# Swapping side chains on a nanobody against acylphosphatase

The target is acylphosphatase from Mariprofundus.

Target sequence: MSCLLLRIRGRVQGVGFRYYTQAQARMLGITGWVRNMPDGSVETCICGDAEQLASMQAWLAHGPATAHVDHVEVCPAPAQTPSPDFTIT

Starting nanobody, numbered sequentially along the chain: QVQLQESGGGLVQAGSSLRLACAATGSTSSIEAMGWYRQAPGKQRGMVAIISRGGLKIYADSVKGRFTISRDNAKNTVYLQMNSLKPEDTATYYCHAHARLPDSGLGLSLGYWGQGTQVTVSS

Predicted complex (target, then binder):
């Protein structure tokens, strides 16, 4: 079990990105959160085992059909906070 | 539904290059992204590079400028060109594909792994 912090840039706000991210995370058993950032990017913390994280990272490289992902940055993982779910914040 | 076969690993000296290949078979039209992950002994498997169907490439910071991911759609094969190899690149390298689930209104998908290929870089 580990966590990754990702910053996702492109046409990713106002296109349902956070809601589709939550759906994908829940299907994969990923816990964490996703939020819009003031600069137009989306930030997400994803926590899971290696298989769950690999699948989620691959999905985040393209997002839903309504979005266009231009760049994904992997950031230092934050201190983990126990959570049984994946939330939009 | 998707099978992955890695090749191209080996033992090389620091500063050398290797090229990994990952051939996909089965339900390959459903693949939305492919990538390479690596795991050294005692460490968690971590992302090295991902390429999406749309051509977006993502690299780990530790390999940027040295590794290049590419895709040959006619062969359903993804390559990892590894230049300027360092001893810290020593790991088992795994191919990963994530594929769309049929009839998902949410665009949900699942991942598939290859068996891995060993890369060992001696100093």
């Amino acid at each position: 079990m580990s966590c990754l912090l990702l910053r996702i840039r492109g046409r990713v706000q106002g296109v349902g990105f956070r809601y589709y991210t939550q759906a994908q995370a829940r299907m994969l058993g990923i816990t964490g959160w996703v939020r819009n950032m003031p600069d137009g990017s989306v930030e997400t913390c994803i926590c899971g085992d290696a298989e769950q994280l690999a699948s989620m990272q691959a999905w985040l490289a393209h997002g839903p059909a309504t979005a266009h992902v231009d760049h994904v940055e992997v950031c230092p993982a934050p201190a983990q906070t126990p959570s049984p779910d994946f939330t939009i914040t | 539904q998707v099978q992955l076969q890695e090749s191209g690993g080996g033992l090389v000296q620091a500063g050398s290059s290797l090229r990994l290949a990952c051939a996909a078979t089965g339900s390959t039209s459903s693949i939305e992204a492919m990538g390479w992950y690596r795991q050294a002994p005692g460490k968690q498997r971590g992302m090295v590079a991902i390429i999406s169907r749309g051509g977006l490439k993502i690299y780990a910071d530790s390999v940027k400028g040295r590794f290049t991911i590419s895709r040959d759609n006619a062969k359903n094969t993804v390559y990892l060109q590894m230049n300027s190899l360092k001893p810290e690149d020593t790991a088992t390298y795994y191919c990963h594909a994530h594929a769309r689930l049929p009839d998902s209104g949410l665009g949900l998908s699942l991942g598939y792994w290859g068996q891995g290929t060993q890369v060992t870089v001696s100093s």

All structures and binding outcomes here are computational predictions, and none comes from an assay.

## 1. What does G111K do in the nanobody's CDR3?

The predicted effect is strongly negative. G111 only grazes the target's S55, and with lysine there the model finds no convincing way to dock the nanobody. A long, charged side chain probably has no room so near the target helix, and the starting design remains the parent.

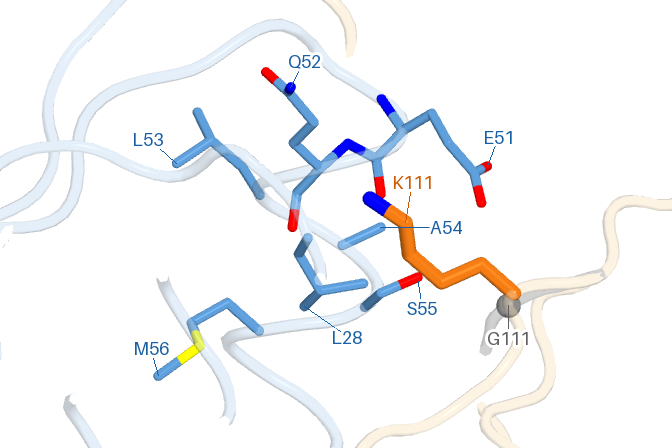
G111K laid onto the parent's pose near target A54 and S55, with the old side chain gray, the new one orange and target residues blue. Only one of the repeated predictions is pictured each time, with dashes for its possible hydrogen bonds; the description keeps to bonds found in a majority of the models.

## 2. How does G105P fare in the same loop?

Predicted binding is about the same, so the swap is not kept. Glycine and proline both just brush target Y20. Proline restricts the backbone, which this loop appears to tolerate.

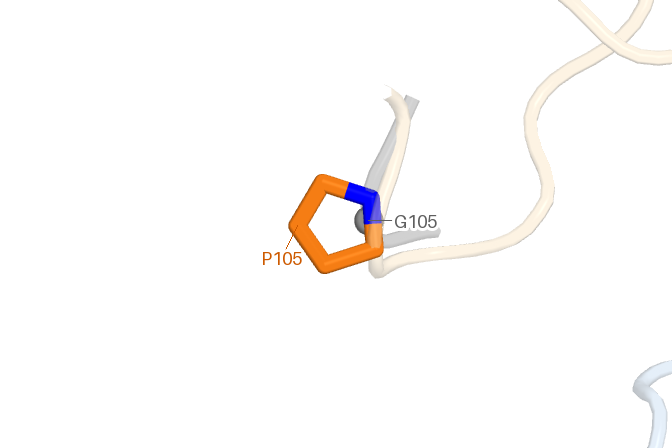
G105P, with no target residue close enough to be drawn.

## 3. What happens with S52M in CDR2?

The modelled interface deteriorates sharply. The parent's serine sits lightly against target A61, whereas the methionine variant has no reliable pose. The gap may be too tight for such a long side chain.

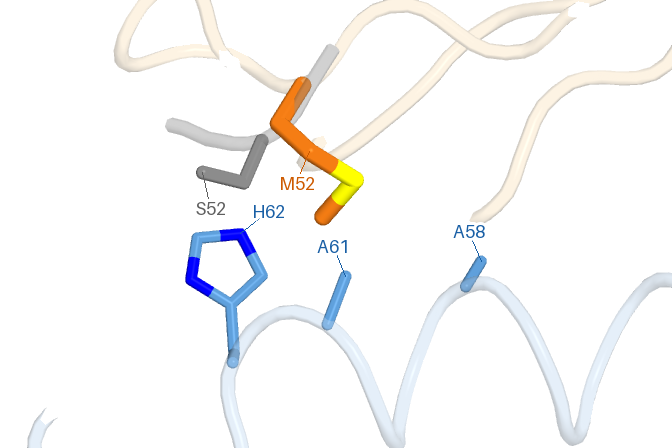
S52M beside target A58, A61 and H62.

## 4. Does L106G in CDR3 change the picture?

It is predicted to improve binding, and the variant becomes the parent. Leucine packs against target A23; glycine gives that up and forms a backbone-to-backbone hydrogen bond with target A65.

Elsewhere in the nanobody, R100 bonds to the backbone of target G63. H98 stops packing against target H62 and instead rests on S55, bonding to its backbone. Glycine's flexibility plausibly lets the loop settle differently.

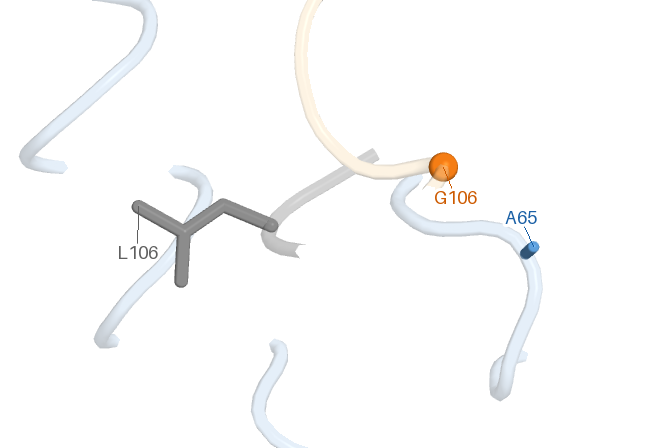
L106G near target A65, with the old binder laid onto the new pose.

## 5. What about two CDR3 tyrosines, R100Y and G106Y?

The pair comes out behind in the prediction. Y100 keeps arginine's contacts with target G63 and A65, adds packing on H62 and P64, and gains hydrogen bonds to H62 and the A65 backbone. Y106 retains glycine's backbone bond to A65. These richer contacts do not explain the decline, and neither swap can be singled out.

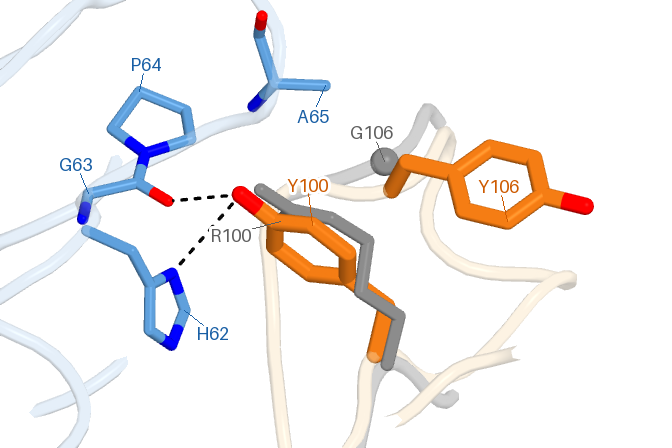
R100Y and G106Y beside target H62, G63, P64 and A65.

## 6. Does R53K in CDR2 matter?

The modelled interaction holds roughly steady, and the parent stays. Neither positively charged side chain makes lasting contact with the target. The nanobody's H98 loses a hydrogen bond to target H62, at no evident cost.

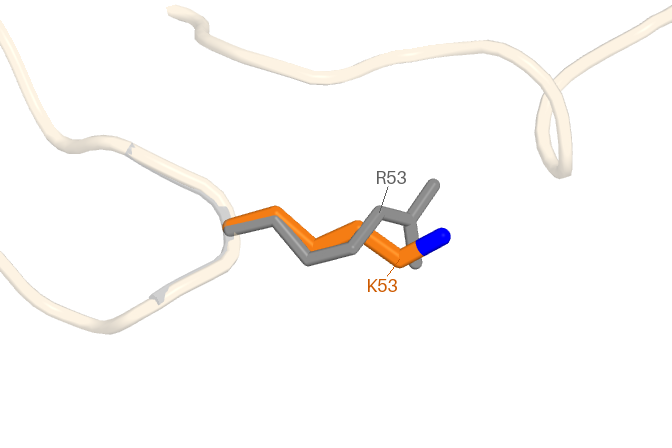
R53K, with no target residue near enough to be shown.

## 7. How does S52T compare with the parent?

The two finish about level in the prediction, so serine stays. Threonine's extra methyl group turns a light touch on target A61 into packing. The nanobody's Q44 gains a hydrogen bond to target S2, while its H98 trades bonds to target S55 and H62 for packing on H62. Position 52 seems to accept a little extra bulk, though not methionine's length.

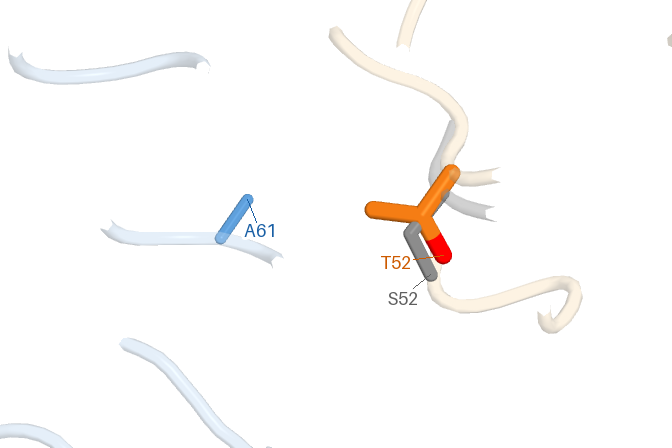
S52T next to target A61.

## 8. And if I50L joins S52T in CDR2?

Again there is no clear predicted change, and neither swap is kept. Replacing isoleucine with leucine shifts position 50 from target Q57 to A58, while the nanobody's M47 takes up Q57. T52 packs against target A61 as before. Similar hydrophobic side chains appear able to cover this helix in more than one way.

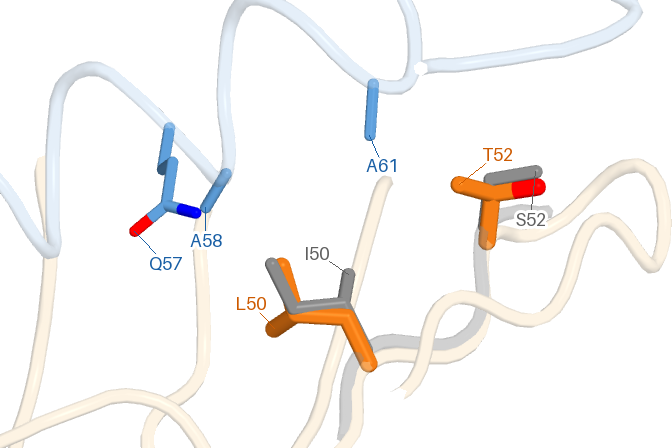
I50L and S52T against target Q57, A58 and A61.

## 9. What do H98L and S109G do together in CDR3?

The modelled interaction gets much stronger, and both swaps pass into the new parent. L98 keeps histidine's packing against target S55, A58 and W59 but loses its hydrogen bonds to H62 and the S55 backbone. G109 bonds to target Q24 through its backbone, just as serine does.

The nanobody's A33 and S52 now pack on target A58 and A61, and its E32 bonds to target H62. Its R100 and G106 let go of target A65. Leucine may suit the largely nonpolar patch around A58 and W59 better than histidine, but the credit belongs to the pair.

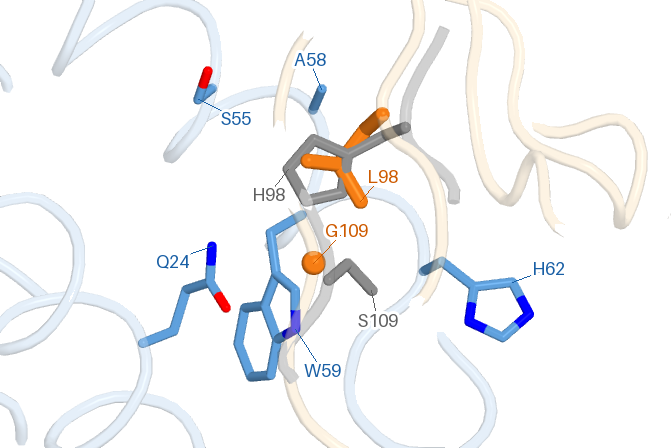
H98L and S109G with target Q24, S55, A58, W59 and H62.

## 10. What is the effect of I50F in CDR2?

It is predicted to impair binding severely. I50 lies against target Q57 and A58, and phenylalanine leaves the model without a dependable pose. Since leucine is tolerated in step 8, the larger, rigid ring is the likely problem.

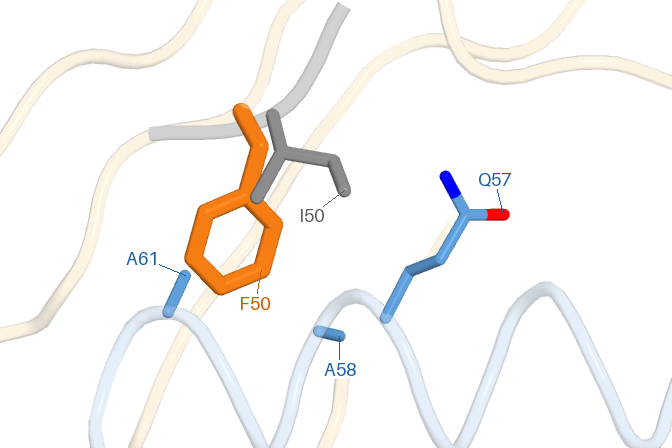
I50F near target Q57, A58 and A61.

## 11. How do L56S in CDR2 and G105V in CDR3 combine?

This variant falls far behind in the prediction. L56 packs along the target strand at V69, D70 and H71, whereas serine only skims A61 and V69. V105 packs on target Y20, which glycine hardly reaches. The nanobody's G111 gains a backbone bond to target S55, and its E32 loses the bond to H62.

Losing hydrophobic cover on the strand is a plausible cause, although the two swaps are not separated.

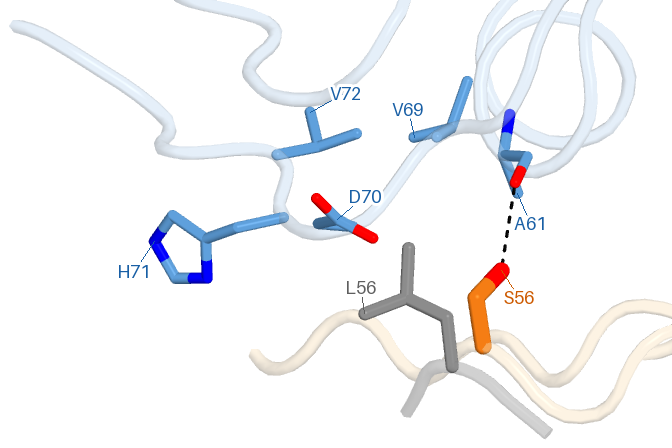
L56S beside target A61 and V69 to V72.

## 12. What does R53K do on the current parent?

The predicted effect is neutral, and arginine stays. Both side chains make only glancing contact with target H62, which fits a position at the rim of the interface.

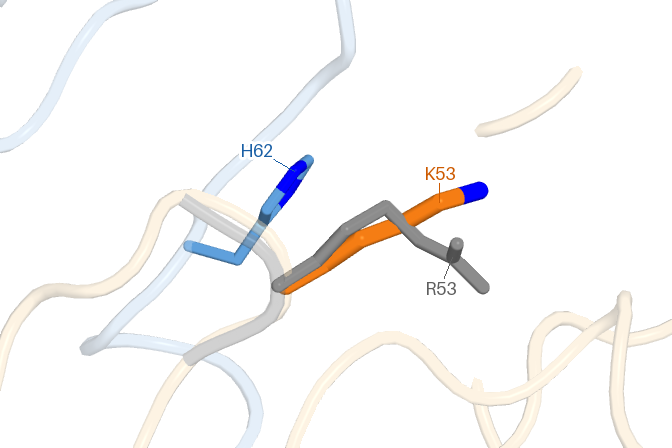
R53K near target H62.

## 13. How does L56Y fare on its own?

The modelled interaction gets much weaker. Tyrosine keeps leucine's packing on target D70 and H71, trades V69 for V72, and hydrogen-bonds to H71 and the V72 backbone. The nanobody's E32 loses its bond to target H62. The new bonds evidently do not compensate, perhaps because the ring fits poorly where leucine sits against V69.

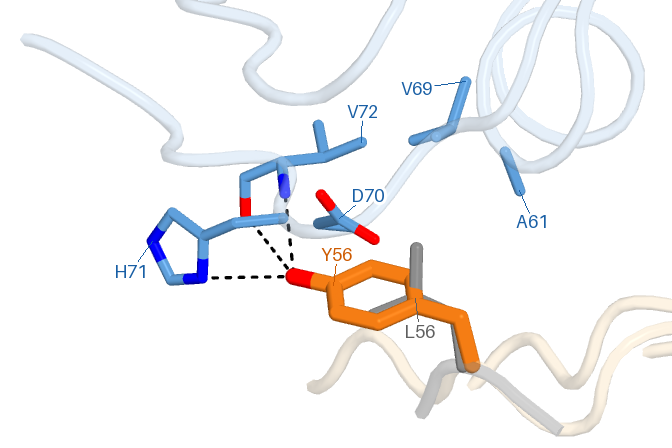
L56Y alongside target A61 and V69 to V72.

## 14. What follows from R53G in CDR2 with H96W in CDR3?

The predicted effect is heavily negative. Position 53 still just grazes target H62. H96 packs on target A54 and S55 and hydrogen-bonds to S55; tryptophan packs on S55 and A58 without that bond.

The nanobody's A33, S52 and L56 also lose their packing on target A58, A61 and H71, respectively. The bulky ring may push the surfaces apart, though a contribution from glycine cannot be excluded.

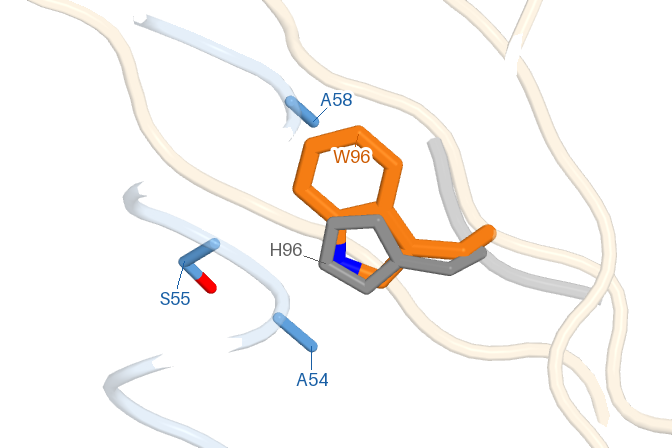
H96W against target A54, S55 and A58.

## 15. Where does L56I leave the design?

Predicted binding is essentially unchanged, so leucine stays. Isoleucine keeps the packing on target V69 and D70 and drops H71. Together with steps 11 and 13, this suggests that the site prefers a medium-sized aliphatic side chain.

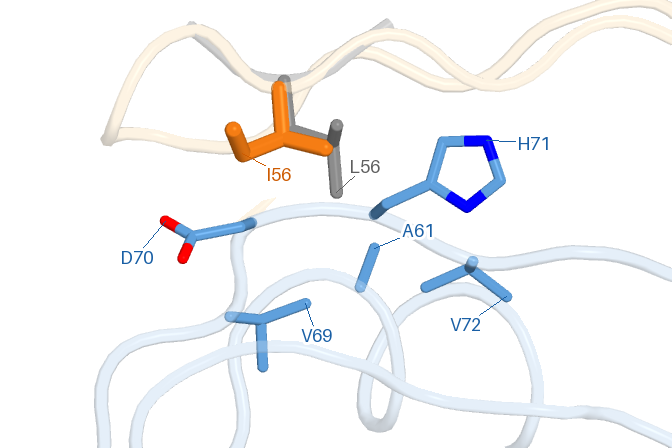
L56I beside target A61 and V69 to V72.

## 16. What does G105P do in the current CDR3?

The modelled interface improves, and the swap is kept. Proline, like glycine, scarcely reaches target Y20. The nanobody's G111 gains a backbone hydrogen bond to target S55, while its E32 loses the bond to H62 and its L56 stops packing on H71.

The same swap is neutral in step 2. With glycines now at 106 and 109, the loop may gain more from being stiffened, but the contacts alone do not establish this.

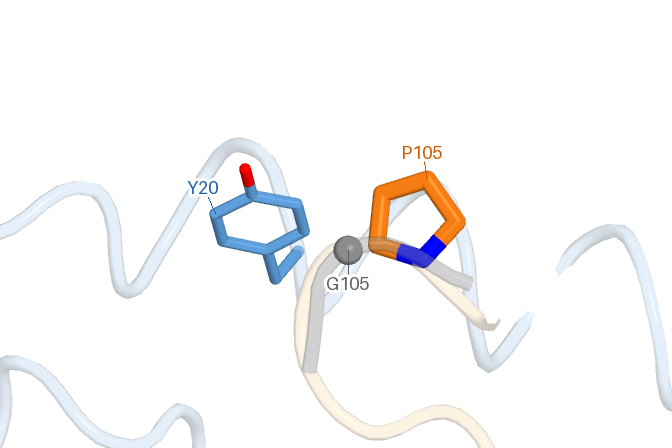
G105P near target Y20.

## The final design and what the target wants

The best design carries H98L, G105P, L106G and S109G, all in CDR3. It comes out far ahead of the start in the prediction, with a confidently modelled interface.

Final sequence: QVQLQESGGGLVQAGSSLRLACAATGSTSSIEAMGWYRQAPGKQRGMVAIISRGGLKIYADSVKGRFTISRDNAKNTVYLQMNSLKPEDTATYYCHALARLPDSPGGLGLGYWGQGTQVTVSS

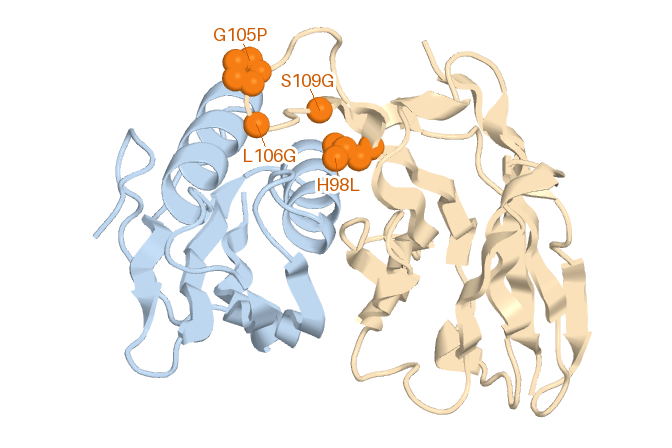
The whole final complex, with the target pale blue, the binder pale orange and the side chains that differ from the start as orange spheres.

The predictions favor close, mostly nonpolar packing along the target helix from E51 to A61. The nanobody's L98 covers target S55, A58 and W59, while H96 packs on A54 and bonds to S55. Position 50 suits isoleucine or leucine, and position 52 serine or threonine. Framework residues Y37 and W113 also rest on this helix.

On one flank, the models favor leucine or isoleucine at nanobody position 56, against target V69 and D70, with I58 covering target A61 and V72. On the other, the nanobody's L101, L108 and L110 gather around target M27. Its glycines at 107, 109 and 111 make backbone hydrogen bonds to target W59, Q24 and S55, with proline at 105 and glycine at 106 favored just before them.

The predictions argue against bulk at close-fitting nanobody positions: phenylalanine at 50, methionine at 52, tyrosine at 56 and lysine at 111. Serine at 56 and tryptophan at 96 are also suspect, though each appears only alongside another swap. Extra hydrogen bonds alone do not bring better predicted binding, and the size and shape of a side chain seem to matter more.